# Substitutions in a nanobody against a Chromobacterium DUF4440 protein

The target is a DUF4440 domain-containing protein from Chromobacterium.

Target sequence: MEDTDRLYRHLIDKEAALLTKAIRRDVAMLDRMIADDFLEFGASGTAFGKREVLQQLPAAEDGPAIHAQDFQARRLGEDVVQITFKSVRAPASSAPRYTLRSSIWRRRDNAWQMVFHQGTVTEPFAVV

Starting nanobody, numbered sequentially rather than by an antibody scheme: EVQLLESGGGLVQPGGSLRLSCAASGFTFSRYDMSWVRQAPGKGPEWVSGIQGGTGSIFYARSVKGRFTISRDNSKNTLYLQMNSLRAEDTAVYYCARENYNDYFTIVKDYFDYRGQGTLVTVSS

Folding the sequences together gives this model.
């Protein structure tokens, strides 16, 4: 129980770190945190893997910050944790975008990496 | 080829109304979030209102909330903006725009990947 709670906090912190500009611009850090077989089903309706992330994300210009809230973690197996959360991106120059999110983290060789992410567009929710 | 064609602009007195239309073609209209963006003379673009393709959720800039109504007709591939209680500061070229998406790990530079040529709205006494 204590070790599980510590693991959940650890992985939620890693998820939150991936939202920061510093990590998103750091190719070596992205490579370490994302599994080679990573897959995203984007809220845009696209599907892409780690190669696209490493090629595009560090070189991207600054976008609006992603606010995330309501993180939950649950263990699906000894080496598999699911994190769910809500996010909003609200630039002044476009409509705000509210998304439900799920990430799957997998442990291999004593390292946890994100292996899957999916976003689903949703109706507005209260931002905390 | 994606095409967006705005219409319905014109000269109107303060307090008046206009209805803008945007005919869309070359893509699956119902799948895309759409917005109205306006640009007043000598100013940068200003987002006005948006409507989501999937959820149908509607958003307004504070400056137009309560006066403007966005809607869409997916069967006609058309986006609308009903503008009521018009003011001089609403004078601008109004553009229909297709929203571009930033996913979790994919960032695009432009929030809108296509827009039309615009339609001029002039509010003058």
């Amino acid at each position: 129980m204590e070790d599980t709670d510590r693991l959940y906090r650890h992985l939620i912190d890693k998820e939150a770190a991936l939202l920061t500009k510093a990590i998103r611009r750091d190719v070596a850090m992205l490579d370490r945190m994302i599994a080679d077989d990573f897959l995203e089903f984007g809220a845009s309706g696209t599907a892409f893997g780690k190669r696209e992330v490493l090629q595009q994300l560090p070189a991207a210009e600054d976008g609006p910050a992603i606010h995330a809230q309501d993180f939950q973690a649950r263990r699906l197996g000894e080496d598999v944790v699911q994190i769910t959360f809500k996010s909003v991106r609200a630039p002044a120059s476009s409509a705000p975008r509210y998304t439900l999110r799920s990430s799957i983290w997998r442990r291999r060789d004593n390292a946890w990496q994100m292996v899957f992410h999916q976003g689903t567009v949703t109706e507005p929710f209260a931002v905390v | 080829e994606v095409q967006l064609l705005e219409s319905g602009g014109g000269l109107v007195q303060p307090g008046g109304s206009l209805r803008l239309s945007c005919a869309a073609s070359g893509f699956t209209f119902s799948r895309y979030d759409m917005s109205w963006v306006r640009q007043a003379p000598g100013k940068g673009p200003e987002w006005v209102s948006g409507i989501q393709g999937g959820t149908g959720s509607i958003f307004y800039a504070r400056s137009v909330k309560g006066r403007f109504t966005i809607s869409r007709d997916n069967s006609k591939n058309t986006l609308y903006l009903q503008m009521n209680s018009l003011r001089a500061e609403d004078t601008a070229v109004y553009y229909c725009a297709r929203e571009n998406y930033n996913d979790y790990f994919t960032i695009v530079k432009d929030y809108f990947d296509y827009r039309g040529q615009g339609t001029l709205v002039t509010v003058s006494s």

All structures and binding changes described here are computational predictions, not experimental observations.

## Tyr104 to Gln

Changing Tyr104 to Gln in the binder's CDR3 makes predicted affinity fall sharply from that of the starting design, our initial reference. The tyrosine hydrogen-bonds to target Glu15 and rests against Leu19, Phe85, Arg101 and His117, while its backbone hydrogen-bonds to Arg24 and Glu40. With glutamine, no reliable complex is predicted, perhaps because a flexible amide cannot fill the ring's space.

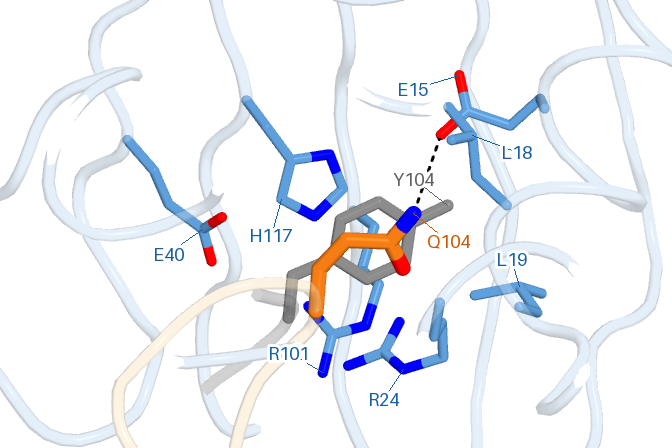
Tyr104 (gray) to Gln (orange), with target residues including Glu15, Leu19 and His117 in blue. These views use one predicted model apiece and draw its polar contacts as dashes; only those that persist from model to model count as bonds in the text.

## Ser57 to Lys

Ser57 to Lys, in CDR2, is predicted to be strongly deleterious. The serine only grazes target Glu123 and Pro124, yet the lysine candidate cannot be placed with confidence. Such light contacts do not explain the loss, but a nearby glutamate is evidently no guarantee that a positive charge will help.

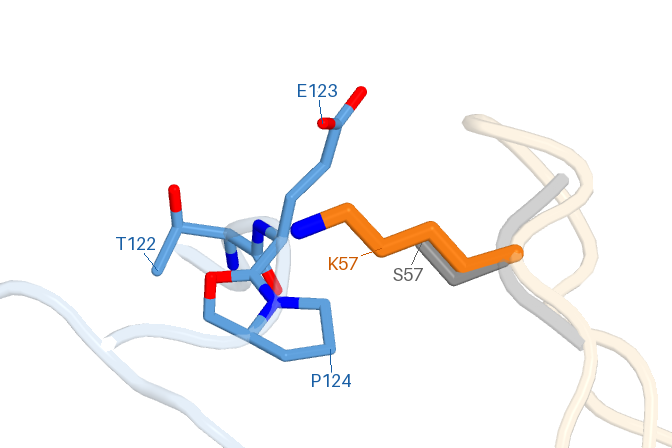
Ser57 to Lys, overlaid on the reference pose beside target Thr122, Glu123 and Pro124.

## Tyr104 to Ile

With Tyr104 to Ile, the nanobody is expected to be a much weaker binder, and its position on the target becomes uncertain. Isoleucine is hydrophobic, but has neither a hydroxyl for target Glu15 nor a flat ring to set against Phe85 and His117. Hydrophobicity alone seems insufficient here.

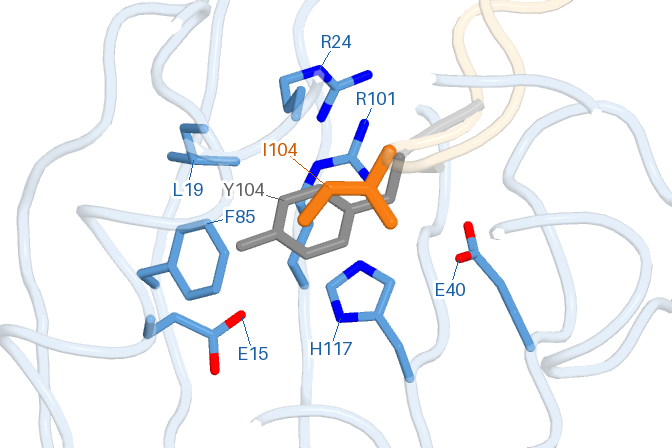
Tyr104 to Ile, with target Glu15, Leu19, Phe85 and His117.

## Asn100 to Arg

Substituting CDR3's Asn100 to Arg is predicted to boost binding. Neither residue makes a lasting contact with the target, and the binder's Asn102 loses its backbone hydrogen bond to target Arg89, so the contacts do not account for the gain. An indirect effect on loop shape is possible. This candidate becomes the reference.

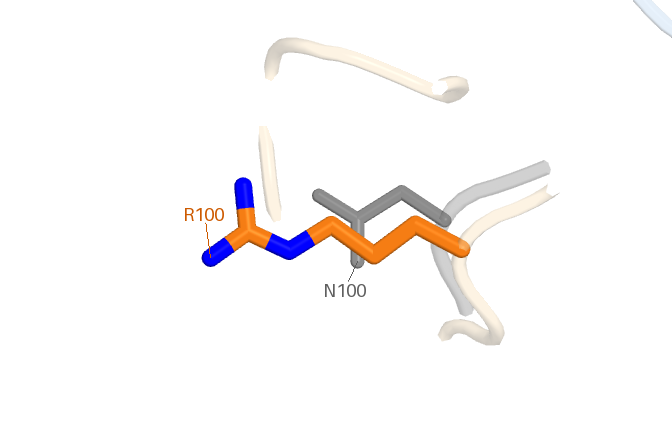
Asn100 to Arg, with no target residue near enough to be shown.

## Phe105 to Leu

For Phe105 to Leu in CDR3, the predicted effect is negative. Phenylalanine sits among target Leu18, Ile34, Phe38, Phe48, Val53, Leu57 and Met114, a hydrophobic pocket. Leucine keeps the backbone hydrogen bond to Glu40, but of that lining it reaches only Phe38, Val53 and Leu57.

Elsewhere, binder Asp33, Tyr101 and Thr106 gain packing against target Arg97, Val121 and Gln56, respectively, while binder Thr55 loses target Thr122. These shifts apparently cannot offset an underfilled pocket, and Phe105 stays.

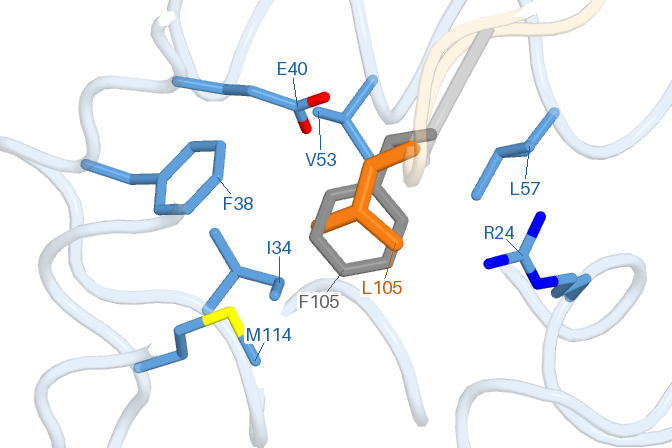
Phe105 to Leu, among target Ile34, Phe38, Val53, Leu57 and Met114.

## Tyr111 to Ile

Tyr111 to Ile, later in CDR3, is predicted to diminish binding. The tyrosine lies against Pro64, Pro91 and Ser94 in the target's loops, whereas isoleucine retains only Ser94. Binder Tyr101 picks up a contact with target Val121. Losing the proline contacts may contribute, or the branched side chain may suit this stretch of backbone poorly. The reference is unchanged.

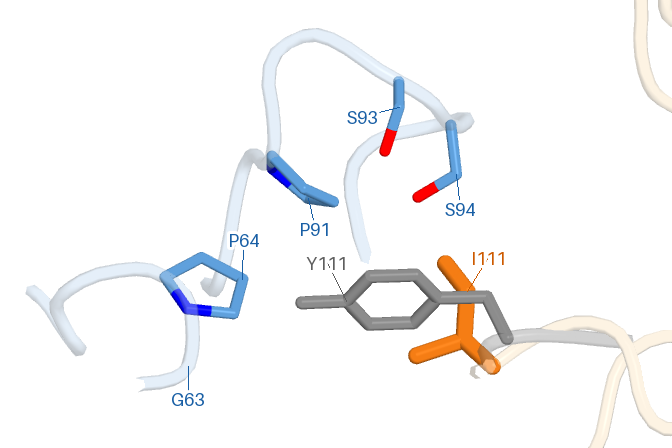
Tyr111 to Ile, near target Pro64, Pro91 and Ser94.

## Asn102 to Ser

In CDR3, Asn102 to Ser is predicted to be neutral. In the reference, the asparagine just brushes target Arg89 and Arg97. Serine restores the backbone hydrogen bond to Arg89, but binder Glu99 loses its salt bridge to target Arg97. The gain and loss may cancel, and the substitution is not kept.

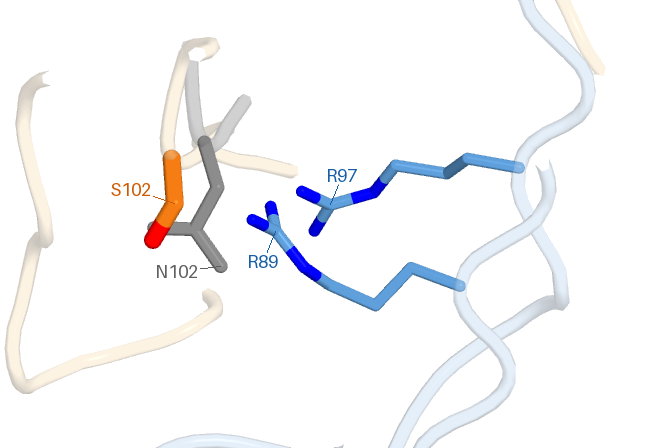
Asn102 to Ser, beside target Arg89 and Arg97.

## Tyr104 to Asn

When the substitution is Tyr104 to Asn, predicted affinity falls steeply, and no dependable binding mode emerges. Asparagine can form hydrogen bonds, but is probably too short to reach target Glu15 from the same backbone position or to cover Leu19 and Phe85.

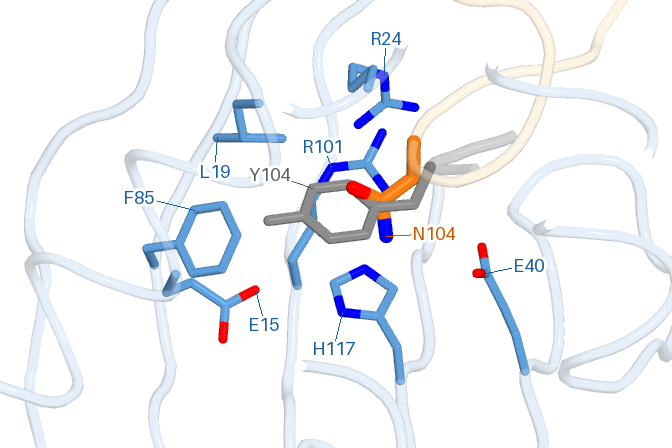
Tyr104 to Asn, with target Glu15, Leu19, Phe85 and Arg101.

## Asp103 to Phe

The candidate carrying Asp103 to Phe in CDR3 is expected to be a far weaker binder. Although it lies near the like charge of target Glu40, the aspartate hydrogen-bonds to the backbone of Ala43 and Ser44 and the side chains of Ser44 and Thr46. It also fits against Gly42, Ser44 and Phe48. A phenyl ring cannot make those bonds and may be too bulky, which would explain why this candidate has no well-defined placement.

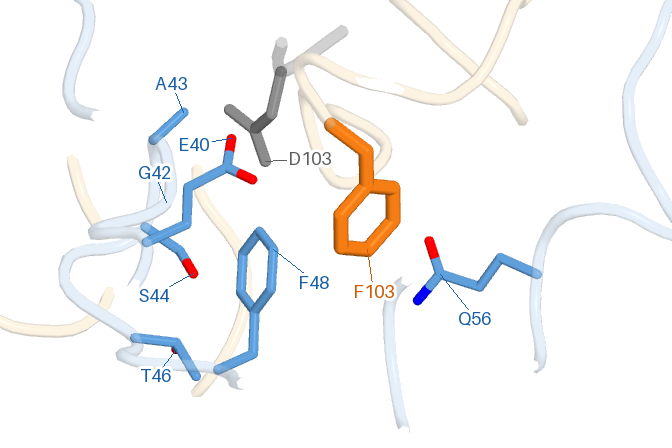
Asp103 to Phe, with target Glu40, Ala43, Ser44, Thr46 and Phe48.

## Glu99 to Lys

The predicted effect of Glu99 to Lys, a charge reversal in CDR3, is strongly negative. Glutamate forms a salt bridge with target Arg97, whereas lysine hydrogen-bonds to the backbone of Ala95. Packing is also lost between binder Asp103 and target Ser44, and between binder Tyr111 and target Pro91 and Ser94.

Asn102 to Ser loses the same salt bridge with no net predicted cost, so the larger problem here may be a positive charge near Arg97, together with the disturbed packing.

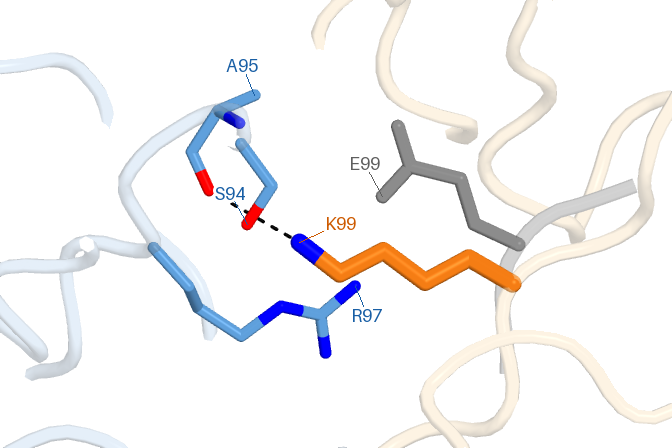
Glu99 to Lys, near target Ser94, Ala95 and Arg97.

## Tyr104 to Glu

Tyr104 to Glu is predicted to diminish binding severely, leaving no trustworthy model of the complex. Besides removing the ring, it would bring a negative charge close to target Glu15 and Glu40. Repulsion may therefore add to the loss of packing.

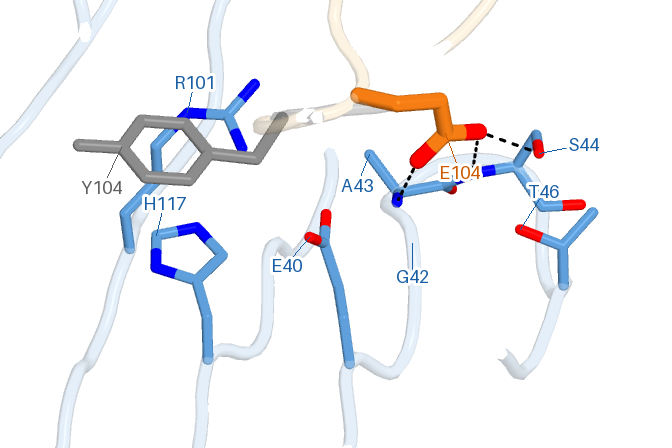
Tyr104 to Glu, with target Glu40, Ser44, Arg101 and His117.

## Tyr104 to His

Changing Tyr104 to His is predicted to be highly deleterious, and the bound arrangement is again unresolved. Histidine is aromatic, but smaller and more polar than tyrosine. It probably cannot both span the distance to target Glu15 and pack against Leu19 and Phe85, suggesting that not just any ring will do.

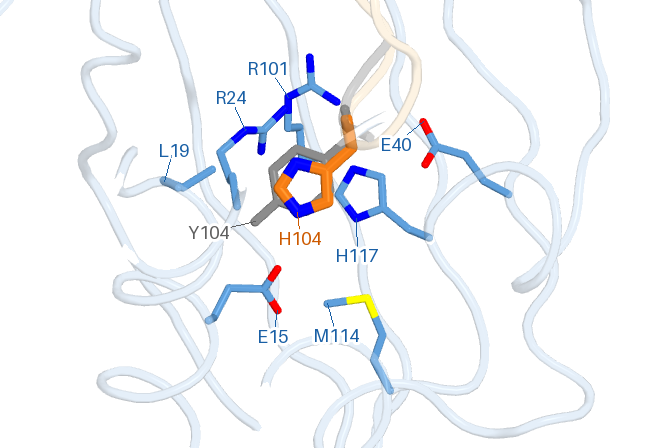
Tyr104 to His, among target Glu15, Leu19, Met114 and His117.

## Asp103 to Leu

With Asp103 to Leu, predicted affinity falls a long way, and the nanobody finds no convincing fit. Leucine resembles aspartate in branching and is smaller than phenylalanine, so bulk alone is an unlikely explanation. What both replacements lack is a polar group for target Ala43, Ser44 and Thr46.

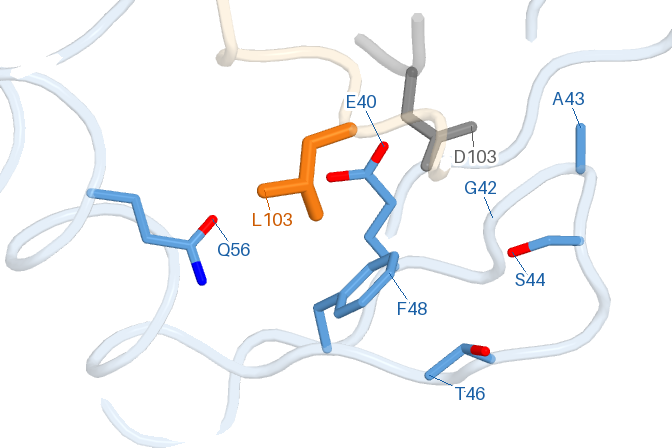
Asp103 to Leu, beside target Gly42, Ala43, Ser44 and Thr46.

## Thr106 to Ile

On changing Thr106 to Ile in CDR3, predicted affinity rises. Threonine makes only glancing contact with target Phe48 and Gln56, while isoleucine settles against both and reaches Glu52. It keeps threonine's branching but adds nonpolar surface, which plausibly suits the phenyl ring and the carbon portions of the polar side chains.

Binder Tyr101 also gains packing with target Val121, while binder Asp103 and Phe105 lose packing with target Ser44 and Phe48, respectively. This candidate, carrying Arg100 and Ile106, becomes the reference.

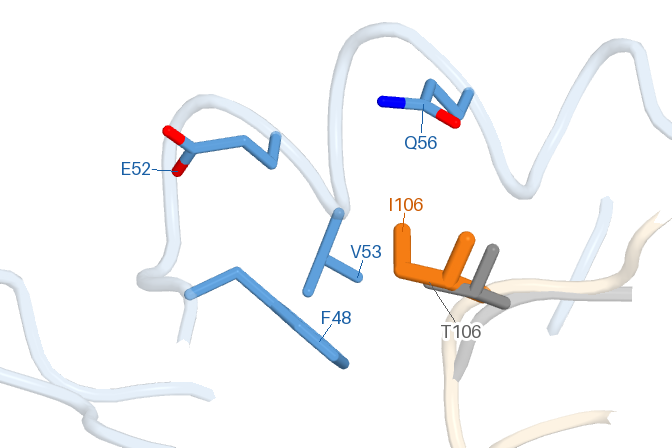
Thr106 to Ile, with target Phe48, Glu52, Val53 and Gln56.

## Tyr111 to Pro

Tyr111 to Pro is predicted to be beneficial. In the current reference, tyrosine touches target Pro91 and Ser94, and proline keeps only Ser94. Binder Phe59, Ile107 and Lys109 also lose their respective contacts with target Ala95, Ala60 and Glu61.

These losses do not explain an improvement, especially as isoleucine here also touches only Ser94. Proline restricts the backbone and may favor a suitable CDR3 shape, although the two substitutions are made in different references. Pro111 joins Arg100 and Ile106 in the new reference.

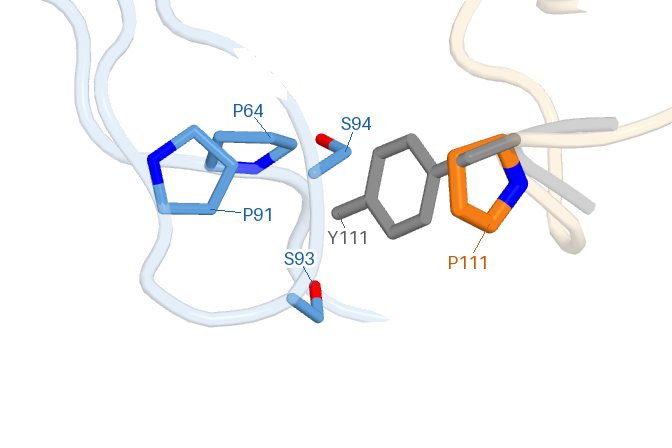
Tyr111 to Pro, near target Pro64, Pro91, Ser93 and Ser94.

## Tyr104 to Asp

For Tyr104 to Asp, the predicted effect is large and negative. The reference tyrosine retains its earlier contacts and now also touches target Met114. The aspartate candidate yields no credible bound structure, probably because a short, acidic side chain would leave this space empty and repel target Glu15 and Glu40. Tyr104 stays.

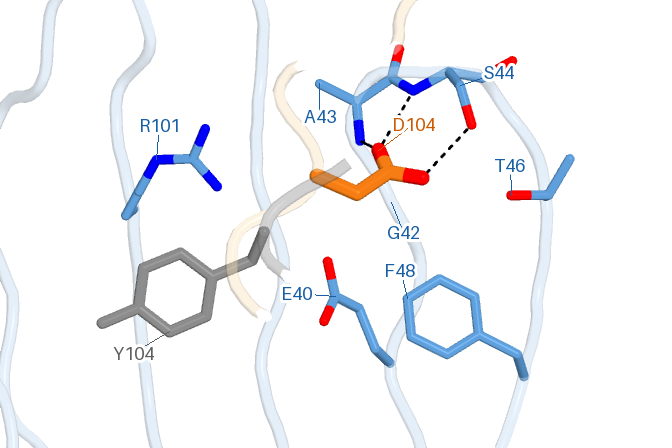
Tyr104 to Asp, with target Glu40, Ser44, Phe48 and Arg101.

## The resulting design

The best candidate overall combines Asn100 to Arg, Thr106 to Ile and Tyr111 to Pro. It is expected to be a much stronger binder than the starting nanobody, and its interface is modelled with confidence.

Final sequence: EVQLLESGGGLVQPGGSLRLSCAASGFTFSRYDMSWVRQAPGKGPEWVSGIQGGTGSIFYARSVKGRFTISRDNSKNTLYLQMNSLRAEDTAVYYCARERYNDYFIIVKDPFDYRGQGTLVTVSS

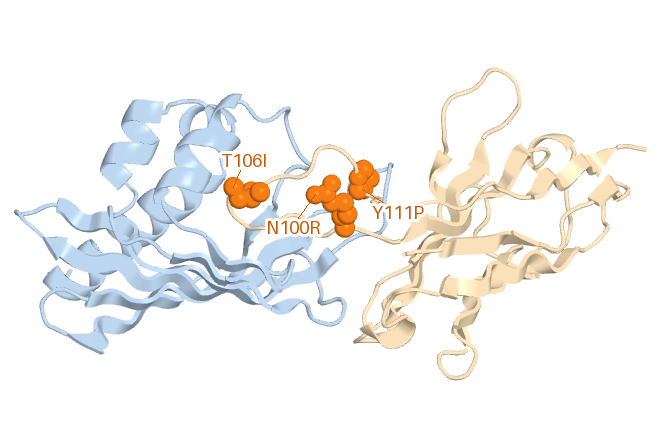
The whole final complex, with the target pale blue, the binder pale orange and the side chains of binder Arg100, Ile106 and Pro111 as orange spheres.

## What this target wants from a binder

The predictions favor an interface centered on binder positions 103 to 105. Position 103 suits a small hydrogen-bond acceptor, aspartate, facing target Ala43 and Ser44. Position 104 favors tyrosine over every replacement tried, probably because it combines broad packing with a hydrogen bond to target Glu15. At 105, phenylalanine fills the hydrophobic pocket more fully than leucine. The backbone at 104 and 105 also hydrogen-bonds to target Glu40, so loop geometry is likely to matter.

Around this core, the predictions favor acidic partners for target Arg97, supplied by binder Asp33 and Glu99, and a nonpolar Ile106 against target Phe48 and Gln56. Binder Trp47, Phe59 and Tyr101 add aromatic packing, although no substitution tests them. Binder Arg100 and Pro111 are favored without adding target contacts, so an improvement need not come from a larger interface.

The binder changes that the predictions disfavor are smaller side chains in place of Tyr104 or Phe105, hydrophobic replacements for Asp103, lysine at 57 or 99, and isoleucine at 111.